# Designing a minibinder against a barstar family protein

The target was a barstar family protein from an unclassified Streptomyces, or possibly one domain of it. Its site combined strands, helices and loops, with exposed backbone and hydrophobic side chains lying among charged ones.

The target's sequence: MVDRLPVDEVAPESGLLYVARLDGRRMGDRDGVFARFQEELRLPDYFGWNWDALIDCLRDLRWLGAERCLLVVEHAEALLADHPGERAELLETLERLSAGSAGGAGRGRVPLRVVLLAD

The starting binder, 64 residues long: QEEERERREAKVEEVLRRMERLRREGRPNIIPVPDFDDADWDALVKKMEKKGLSVSEFAKRAKQ

Structure prediction before any mutation:
């Protein structure tokens, strides 16, 4: 495999992007979702391990130390695949959070965008 | 304007390269980026979505 990406690039003084990669195959039920989100987004100790708590955290993200957050869900067809009600609600929530962040960069919160990848 | 589009594309490609590097090396999850305005940000997301389905498409399929 040939990789042409720079390996020793000096960081510019512009900004920081936080990238969270979530494997949908490890998020087949709600406990898996909470665990992967907690781990990859470093959710704070006060995270309550329920849907409302997760959504509140995703509207905040200020602990990440970055100016923008990109959430990438890989193998997204596996996400809550056997739990269609919860899957539909989470996907709708992610869509709203991602769409709502487009114009919100100047409000002191960390804008979030979500990308879902198959396979 | 062509020059502005080319500059935006170059910034997006650089960020994609940095993201791929971090993916191969594992964490940390933070990368330095050039100053992005909302249009640059939208272009990055749109480019990534061409490799998969958008959040809207997944949400629609989940409602059915």
């Amino acid at each position: 495999m040939v990789d042409r990406l720079p390996v020793d690039e000096v960081a510019p003084e512009s900004g920081l992007l936080y990238v969270a990669r979530l494997d949908g195959r490890r998020m087949g039920d709600r406990d898996g979702v909470f665990a992967r989100f907690q781990e990859e987004l470093r959710l704070p100790d006060y995270f309550g391990w329920n849907w409302d708590a997760l959504i509140d955290c995703l509207r905040d993200l200020r602990w990440l130390g970055a100016e923008r957050c990109l959430l990438v869900v890989e193998h997204a067809e596996a996400l809550l695949a056997d739990h269609p009600g919860e899957r539909a609600e989470l996907l709708e929530t992610l869509e709203r959070l991602s769409a709502g962040s487009a114009g919100g960069a100047g409000r002191g919160r960390v804008p979030l965008r979500v990308v879902l990848l198959a396979d | 304007q062509e020059e502005e589009r080319e500059r935006r594309e170059a910034k997006v490609e650089e960020v994609l390269r940095r993201m791929e590097r971090l993916r191969r090396e594992g964490r940390p999850n933070i990368i330095p980026v050039p100053d992005f305005d909302d249009a640059d940000w939208d272009a990055l997301v749109k480019k990534m979505e061409k490799k998969g389905l958008s959040v809207s498409e997944f949400a629609k399929r989940a409602k059915q």

Every structure and outcome here was computed, by predicting the complex and assessing its interface, and none was measured. Each step mutated the best design so far, the incumbent.

## 1. I30V, F36Y and V45L

We began with three mutations. Binder Ile30 lay against target Leu16 and Tyr18, Phe36 made a backbone hydrogen bond with target Arg68, and Val45 touched target Arg113. The predicted verdict was an impaired binder, so the starting design stayed. Val30 and Leu45 kept their partners, while Tyr36 only grazed Arg68. That lost bond may have mattered, but no mutation was isolated.

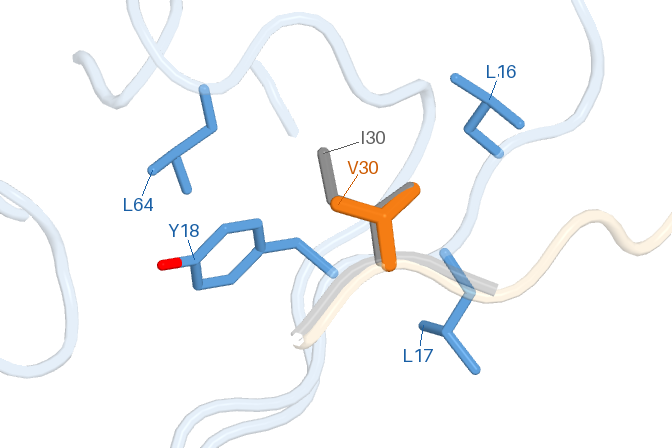
I30V near target Leu16, Leu17 and Tyr18, with the old side chain gray, the new one orange and target residues blue. Each close-up shows one of several predicted models, with close polar atoms joined by dashes; the text goes by what most predictions agree on, which may be fewer bonds.

## 2. S56Y

Binder Ser56, in the third helix, hydrogen-bonded to target Glu95. In the prediction, S56Y left complex formation about unaffected, and it was not kept. The tyrosine hardly reached Glu95, suggesting that the bond was dispensable.

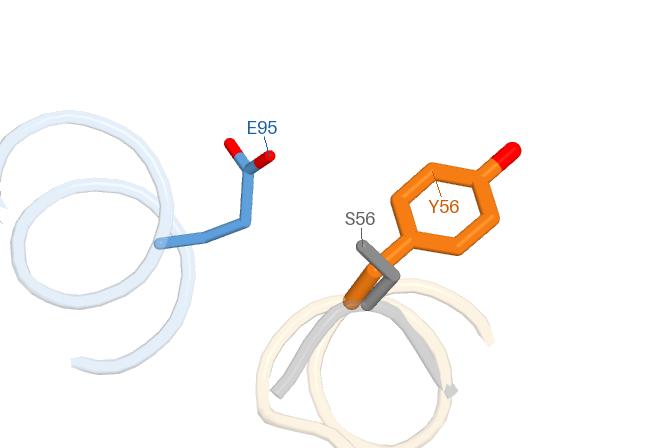
S56Y beside target Glu95.

## 3. R27L

Binder Arg27 sat in a loop without a lasting target contact. With R27L, binding was expected to get neither stronger nor weaker, and the incumbent stood. Leucine found no partner either, which probably explained the indifference.

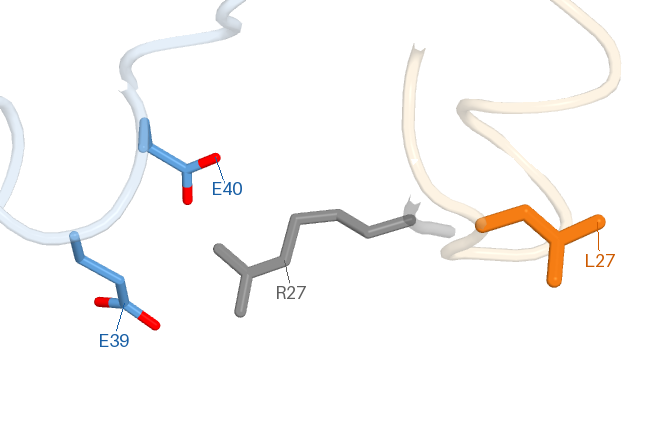
R27L with target Glu39 and Glu40.

## 4. W41F

Binder Trp41, in the second helix, rested on target Leu17, Arg68, Cys69, Leu70 and Arg113. For W41F, the computed verdict was an improved binder, and it became the incumbent. Phenylalanine kept all those partners except Cys69. Perhaps the smaller ring sat more easily among the leucines and the aliphatic stems of the arginines.

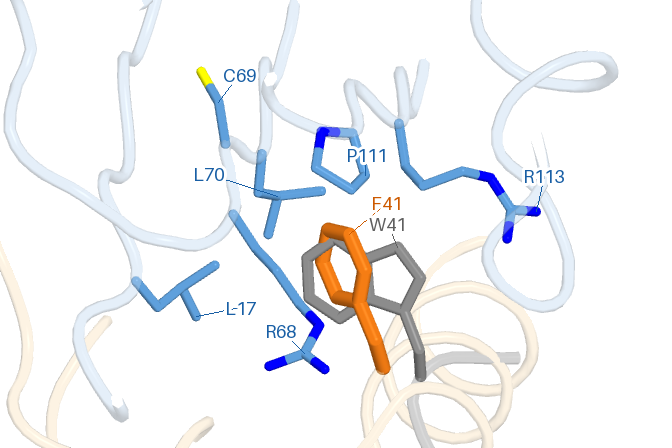
W41F among target Leu17, Arg68, Cys69, Leu70 and Arg113.

## 5. V33T, M48L and A59R

Binder Val33 shared a backbone hydrogen bond with target Gly15, Met48 covered target Leu70, Val72 and Val115, and Ala59 had no regular partner. The trio was predicted to leave complex formation much as it was, and was set aside. Thr33 added contact with Leu17, and Arg59 reached target Leu91 and Glu92 and formed a salt bridge with Glu95. Leu48, however, lost Val72, so gains and losses may have cancelled.

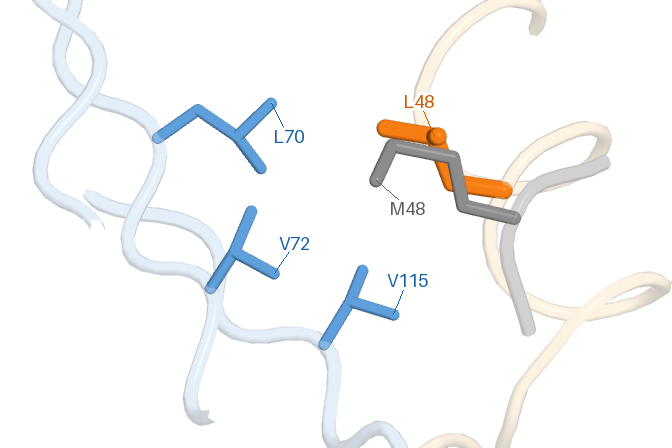
M48L with target Leu70, Val72 and Val115.

## 6. F36Y, E49Q and V55I

Binder Phe36 bonded through the backbone to target Arg68, Glu49 leaned on target Val115, and Val55 touched target Glu95. The modelled effect was weaker binding, and the incumbent stayed. Tyr36 and Gln49 kept their contacts, and Ile55 added target Leu91, Leu94 and Leu116. Binder Phe58 lost Leu91, however, hinting that the larger Ile55 crowded it.

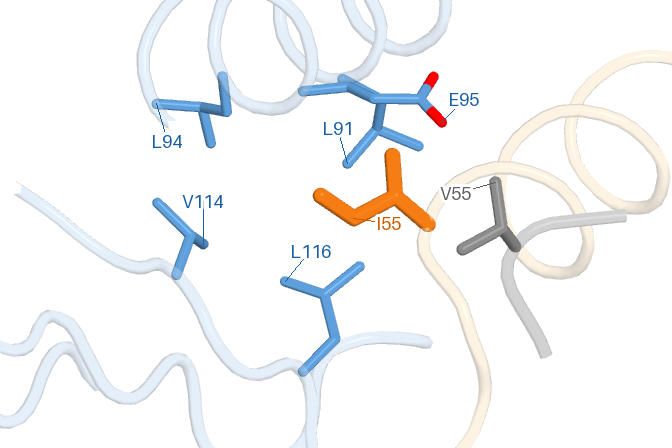
V55I with target Leu91, Leu94, Glu95 and Leu116.

## 7. E57D, F58Y and A62V

In the binder's third helix, Glu57 had no steady partner, Phe58 lay on target Ala76, Leu91 and Leu116, and Ala62 met target Ala88. The predicted verdict was an equivalent binder, so nothing was adopted. Asp57 remained unengaged, the Tyr58 hydroxyl allowed a hydrogen bond to target Arg87, and Val62 added Leu91. These extra contacts brought no apparent net benefit.

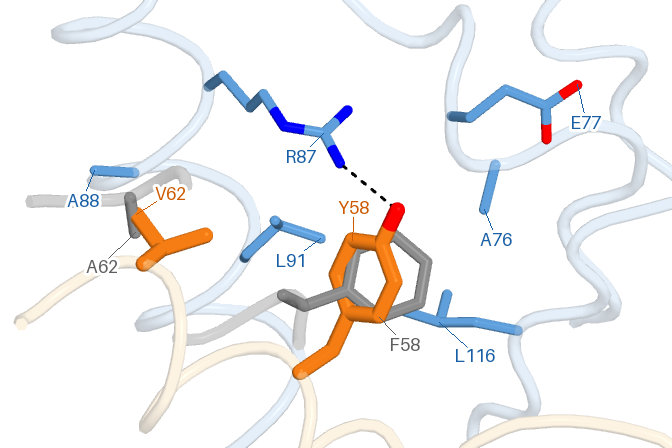
F58Y and A62V with target Ala76, Arg87, Ala88, Leu91 and Leu116.

## 8. F36E, V45Q and R61N

Binder Phe36 again had its bond to target Arg68, Val45 touched target Arg113, and Arg61 had no lasting contact. The combination was predicted to disfavor complex formation and was dropped. Glu36 kept the bond and packed against Arg68, while Gln45 hydrogen-bonded to target Ser98 and the Val114 backbone. Nearby, binder Met48 lost target Leu70, and binder Leu53 lost its backbone bond to target Leu116. The new polar contacts may have cost better ones.

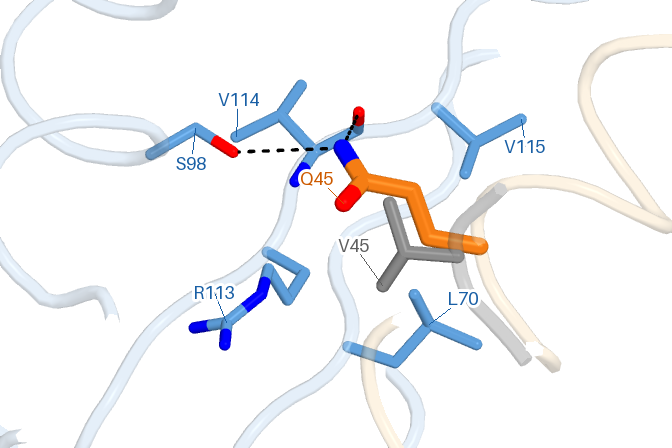
V45Q with target Ser98, Arg113, Val114 and Val115.

## 9. V33T

Binder Val33, just past the binder's strand, bonded backbone to backbone with target Gly15. With V33T alone, predicted binding barely moved, and the incumbent remained. Threonine, similar in shape but bearing a hydroxyl, added another hydrogen bond to the Gly15 backbone and touched target Leu17. Such a bond may merely have replaced one to water.

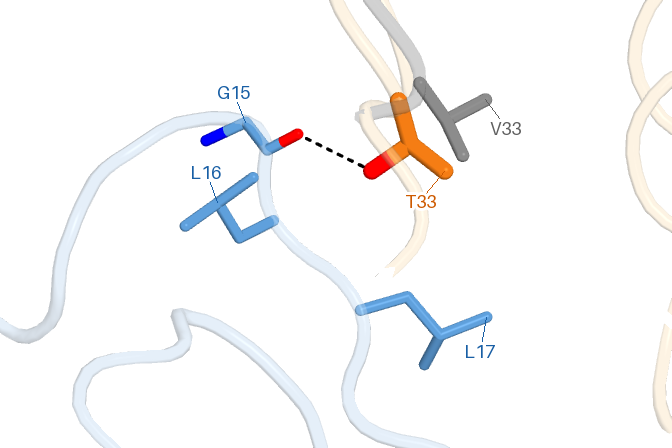
V33T beside target Gly15, Leu16 and Leu17.

## 10. L53M

Binder Leu53, in the loop before the third helix, made a backbone hydrogen bond with target Leu116. The computed verdict on L53M was an equivalent binder, and it was not retained. Methionine preserved the bond, as one might expect of a main-chain interaction.

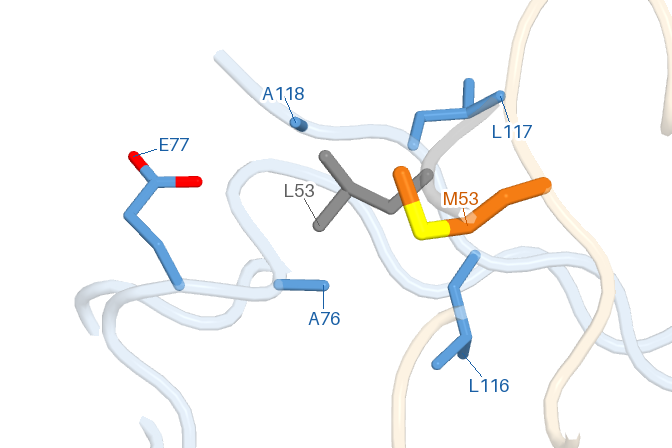
L53M near target Leu116, Leu117 and Ala118.

## 11. N29E, V33T and A59R

Binder Asn29 and Val33 made backbone bonds to target Val19 and Gly15 respectively, while Ala59 had no regular partner. Together, the mutations were predicted to favor complex formation, and all three entered the incumbent.

Glu29 kept its bond, packed against Val19 and target Arg21, and formed a salt bridge with Arg21. Thr33 again added its bond to Gly15. Arg59 lay across target Leu91 and Glu92 and paired with Glu95. Since V33T alone had been neutral, the complementary charges were the likelier contributors, though neither was tested alone.

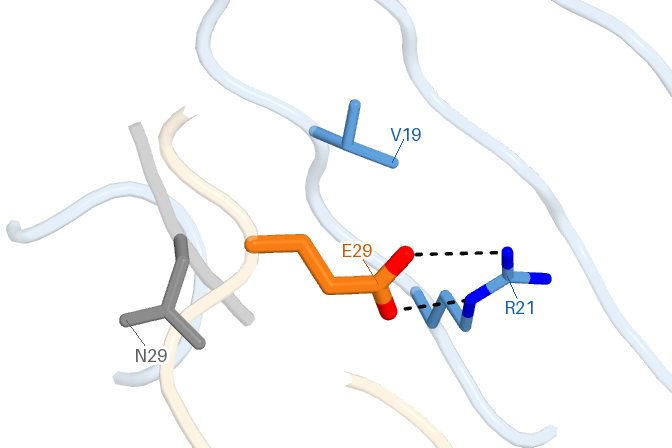
N29E with target Val19 and Arg21.

## 12. E29P, V55D and R59Y

Binder Glu29 and Arg59 held those salt bridges, and Val55 now nestled among target Leu91, Leu94, Glu95 and Val114. Binding was expected to get weaker, so the incumbent was kept. Pro29 retained the Val19 bond and Tyr59 touched target Leu116, but both bridges vanished. Asp55 made no stable contact, plausibly because a carboxylate suited neither the hydrophobic patch nor Glu95. Any of these losses could have contributed.

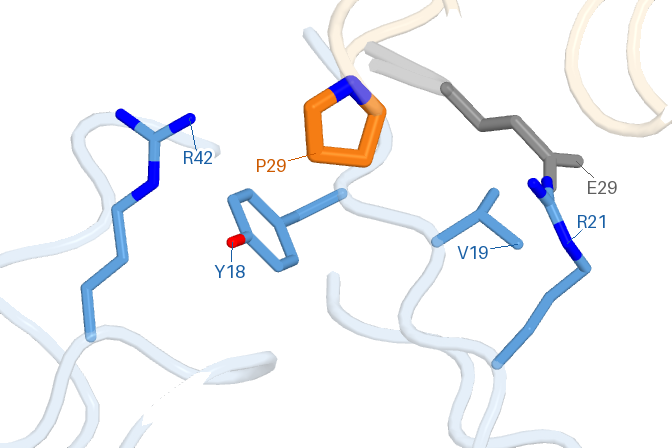
E29P with target Tyr18, Val19 and Arg21.

## 13. L53M

Binder Leu53 still bonded through its backbone to target Leu116, but now in a design carrying Glu29, Thr33 and Arg59. The predicted verdict on L53M was an improved binder, and it became the incumbent. Met53 made the same bond and nothing new, so the contacts did not explain the gain. Given step 10, the effect seemed to depend on the surrounding sequence.

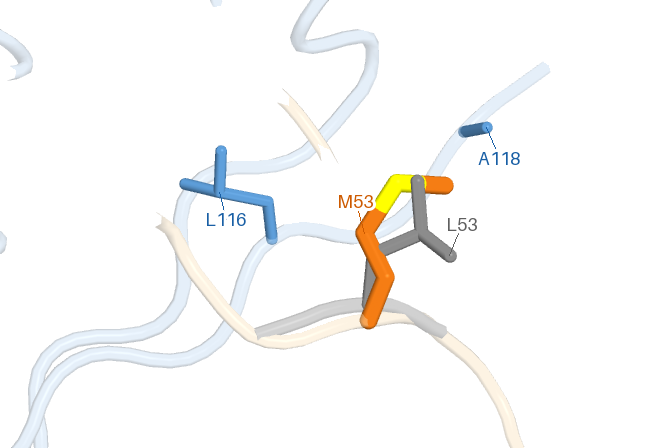
L53M beside target Leu116 and Ala118.

## 14. L16M, D40S and S56A

The binder's own Leu16 and Asp40 had no steady target contacts, while its Ser56 touched and hydrogen-bonded to target Glu95. This set was predicted to disfavor complex formation strongly and was discarded. Ala56 kept the contact without the bond, and Met16 and Ser40 found no partners. Since step 2 had shed that bond harmlessly, I would suspect an effect on the binder's own fold.

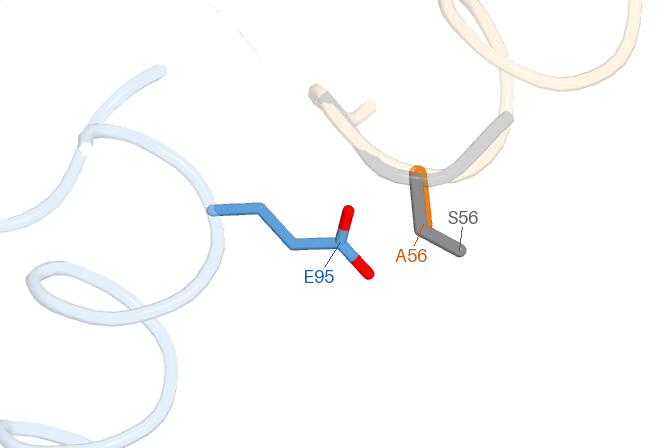
S56A beside target Glu95.

## 15. E6A, I30V and S56A

Binder Glu6 had no lasting partner, Ile30 lay on target Leu16 and Tyr18, and Ser56 bonded to target Glu95. Modelled binding got neither stronger nor weaker, and the incumbent stood. Ala6 stayed unengaged, Val30 kept both partners, and Ala56 again lost the bond. This shifted suspicion toward L16M or D40S in step 14, and toward F36Y or V45L in step 1.

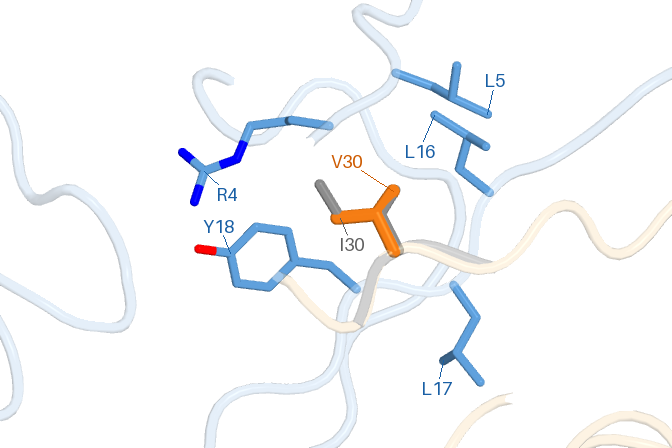
I30V with target Leu16, Leu17 and Tyr18.

## 16. M48L

Binder Met48, in the second helix, covered target Leu70 and Val115. For M48L alone, the computed verdict was an impaired binder, so methionine stayed. Leucine touched the same residues, but its branched shape may have fitted them less well than a flexible chain. A similar penalty could have masked a benefit from A59R in step 5.

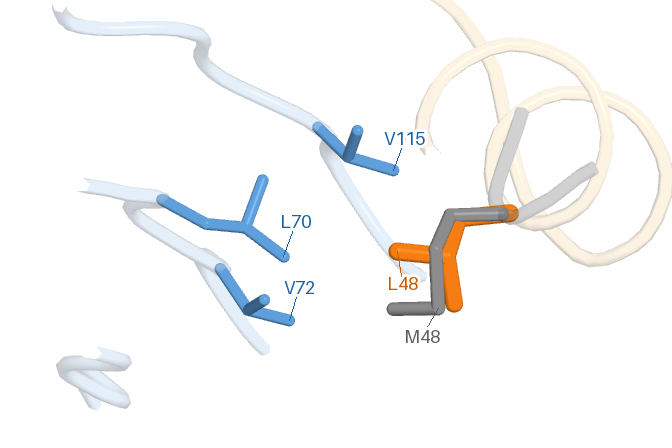
M48L against target Leu70, Val72 and Val115.

## 17. V45F

Binder Val45 rested on target Arg113. V45F was predicted to disfavor complex formation and was not kept. The ring reached target Val115, while binder Glu49 lost its contact there. Leucine and glutamine had also appeared here in poorer designs, so space was probably limited.

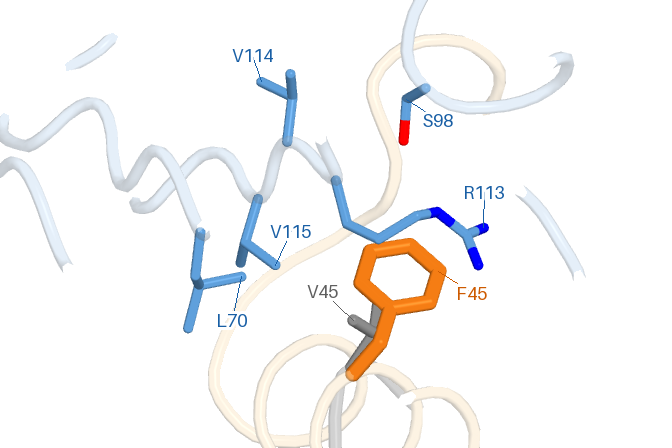
V45F with target Arg113, Val114 and Val115.

## 18. V55F

Binder Val55 sat among target Leu91, Leu94, Glu95 and Val114. With V55F, predicted binding got far weaker, and valine stayed. Phenylalanine added target Leu116, but binder Phe58 lost target Arg87 and Leu91, and binder Ser56 lost its bond to Glu95. Echoing step 6, extra bulk seemed to unseat the third helix.

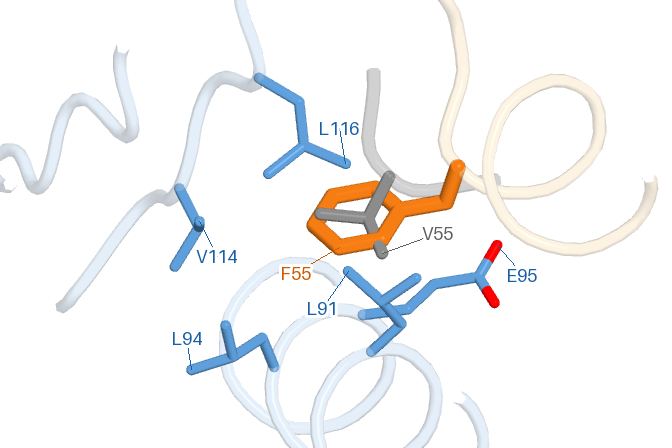
V55F among target Leu91, Leu94, Glu95, Val114 and Leu116.

## The resulting design

The best design came from step 13 and carried N29E, V33T, W41F, L53M and A59R. Its interface was confidently modelled, and it was predicted to bind far better than the starting design.

Its sequence: QEEERERREAKVEEVLRRMERLRREGRPEIIPTPDFDDADFDALVKKMEKKGMSVSEFRKRAKQ

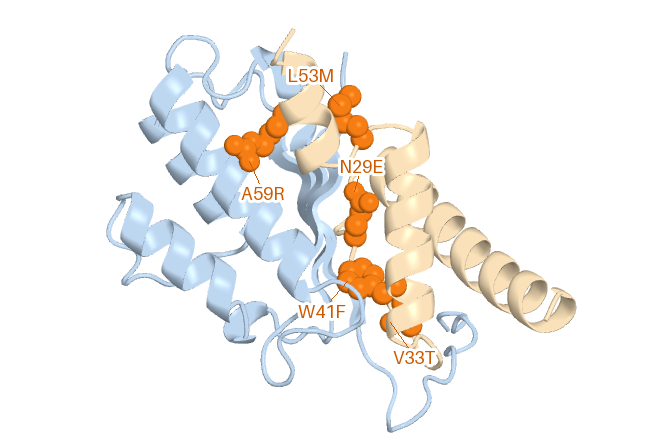
The final complex, with the target pale blue, the binder pale orange and side chains that differ from the start as orange spheres.

## What this target wanted

The favored models rested on main-chain pairing, joining binder positions 29, 31, 33 and 53 to target Val19, Leu17, Gly15 and Leu116. Around that frame, the predictions favored hydrophobic side chains of the proper size: phenylalanine over tryptophan at 41, methionine over leucine at 48, and compact valines at 45 and 55. Methionine at 53 helped only in the later background, and an aromatic at 58 covered target Leu91 and Leu116.

The preferred design also matched the target's charges, with binder Glu29 facing Arg21 and binder Arg59 facing Glu95. Binder Asp38 and Asp42 paired with target Arg68 and Arg113, though neither was varied. Positions 27 and 56 appeared tolerant.

The predictions argued most clearly against bulk at 45 and 55. More tentatively, they discouraged an acid at 55, replacing Phe36, and changing binder Leu16 and Asp40 together. Added contacts were a poor guide whenever they came at a neighbor's expense.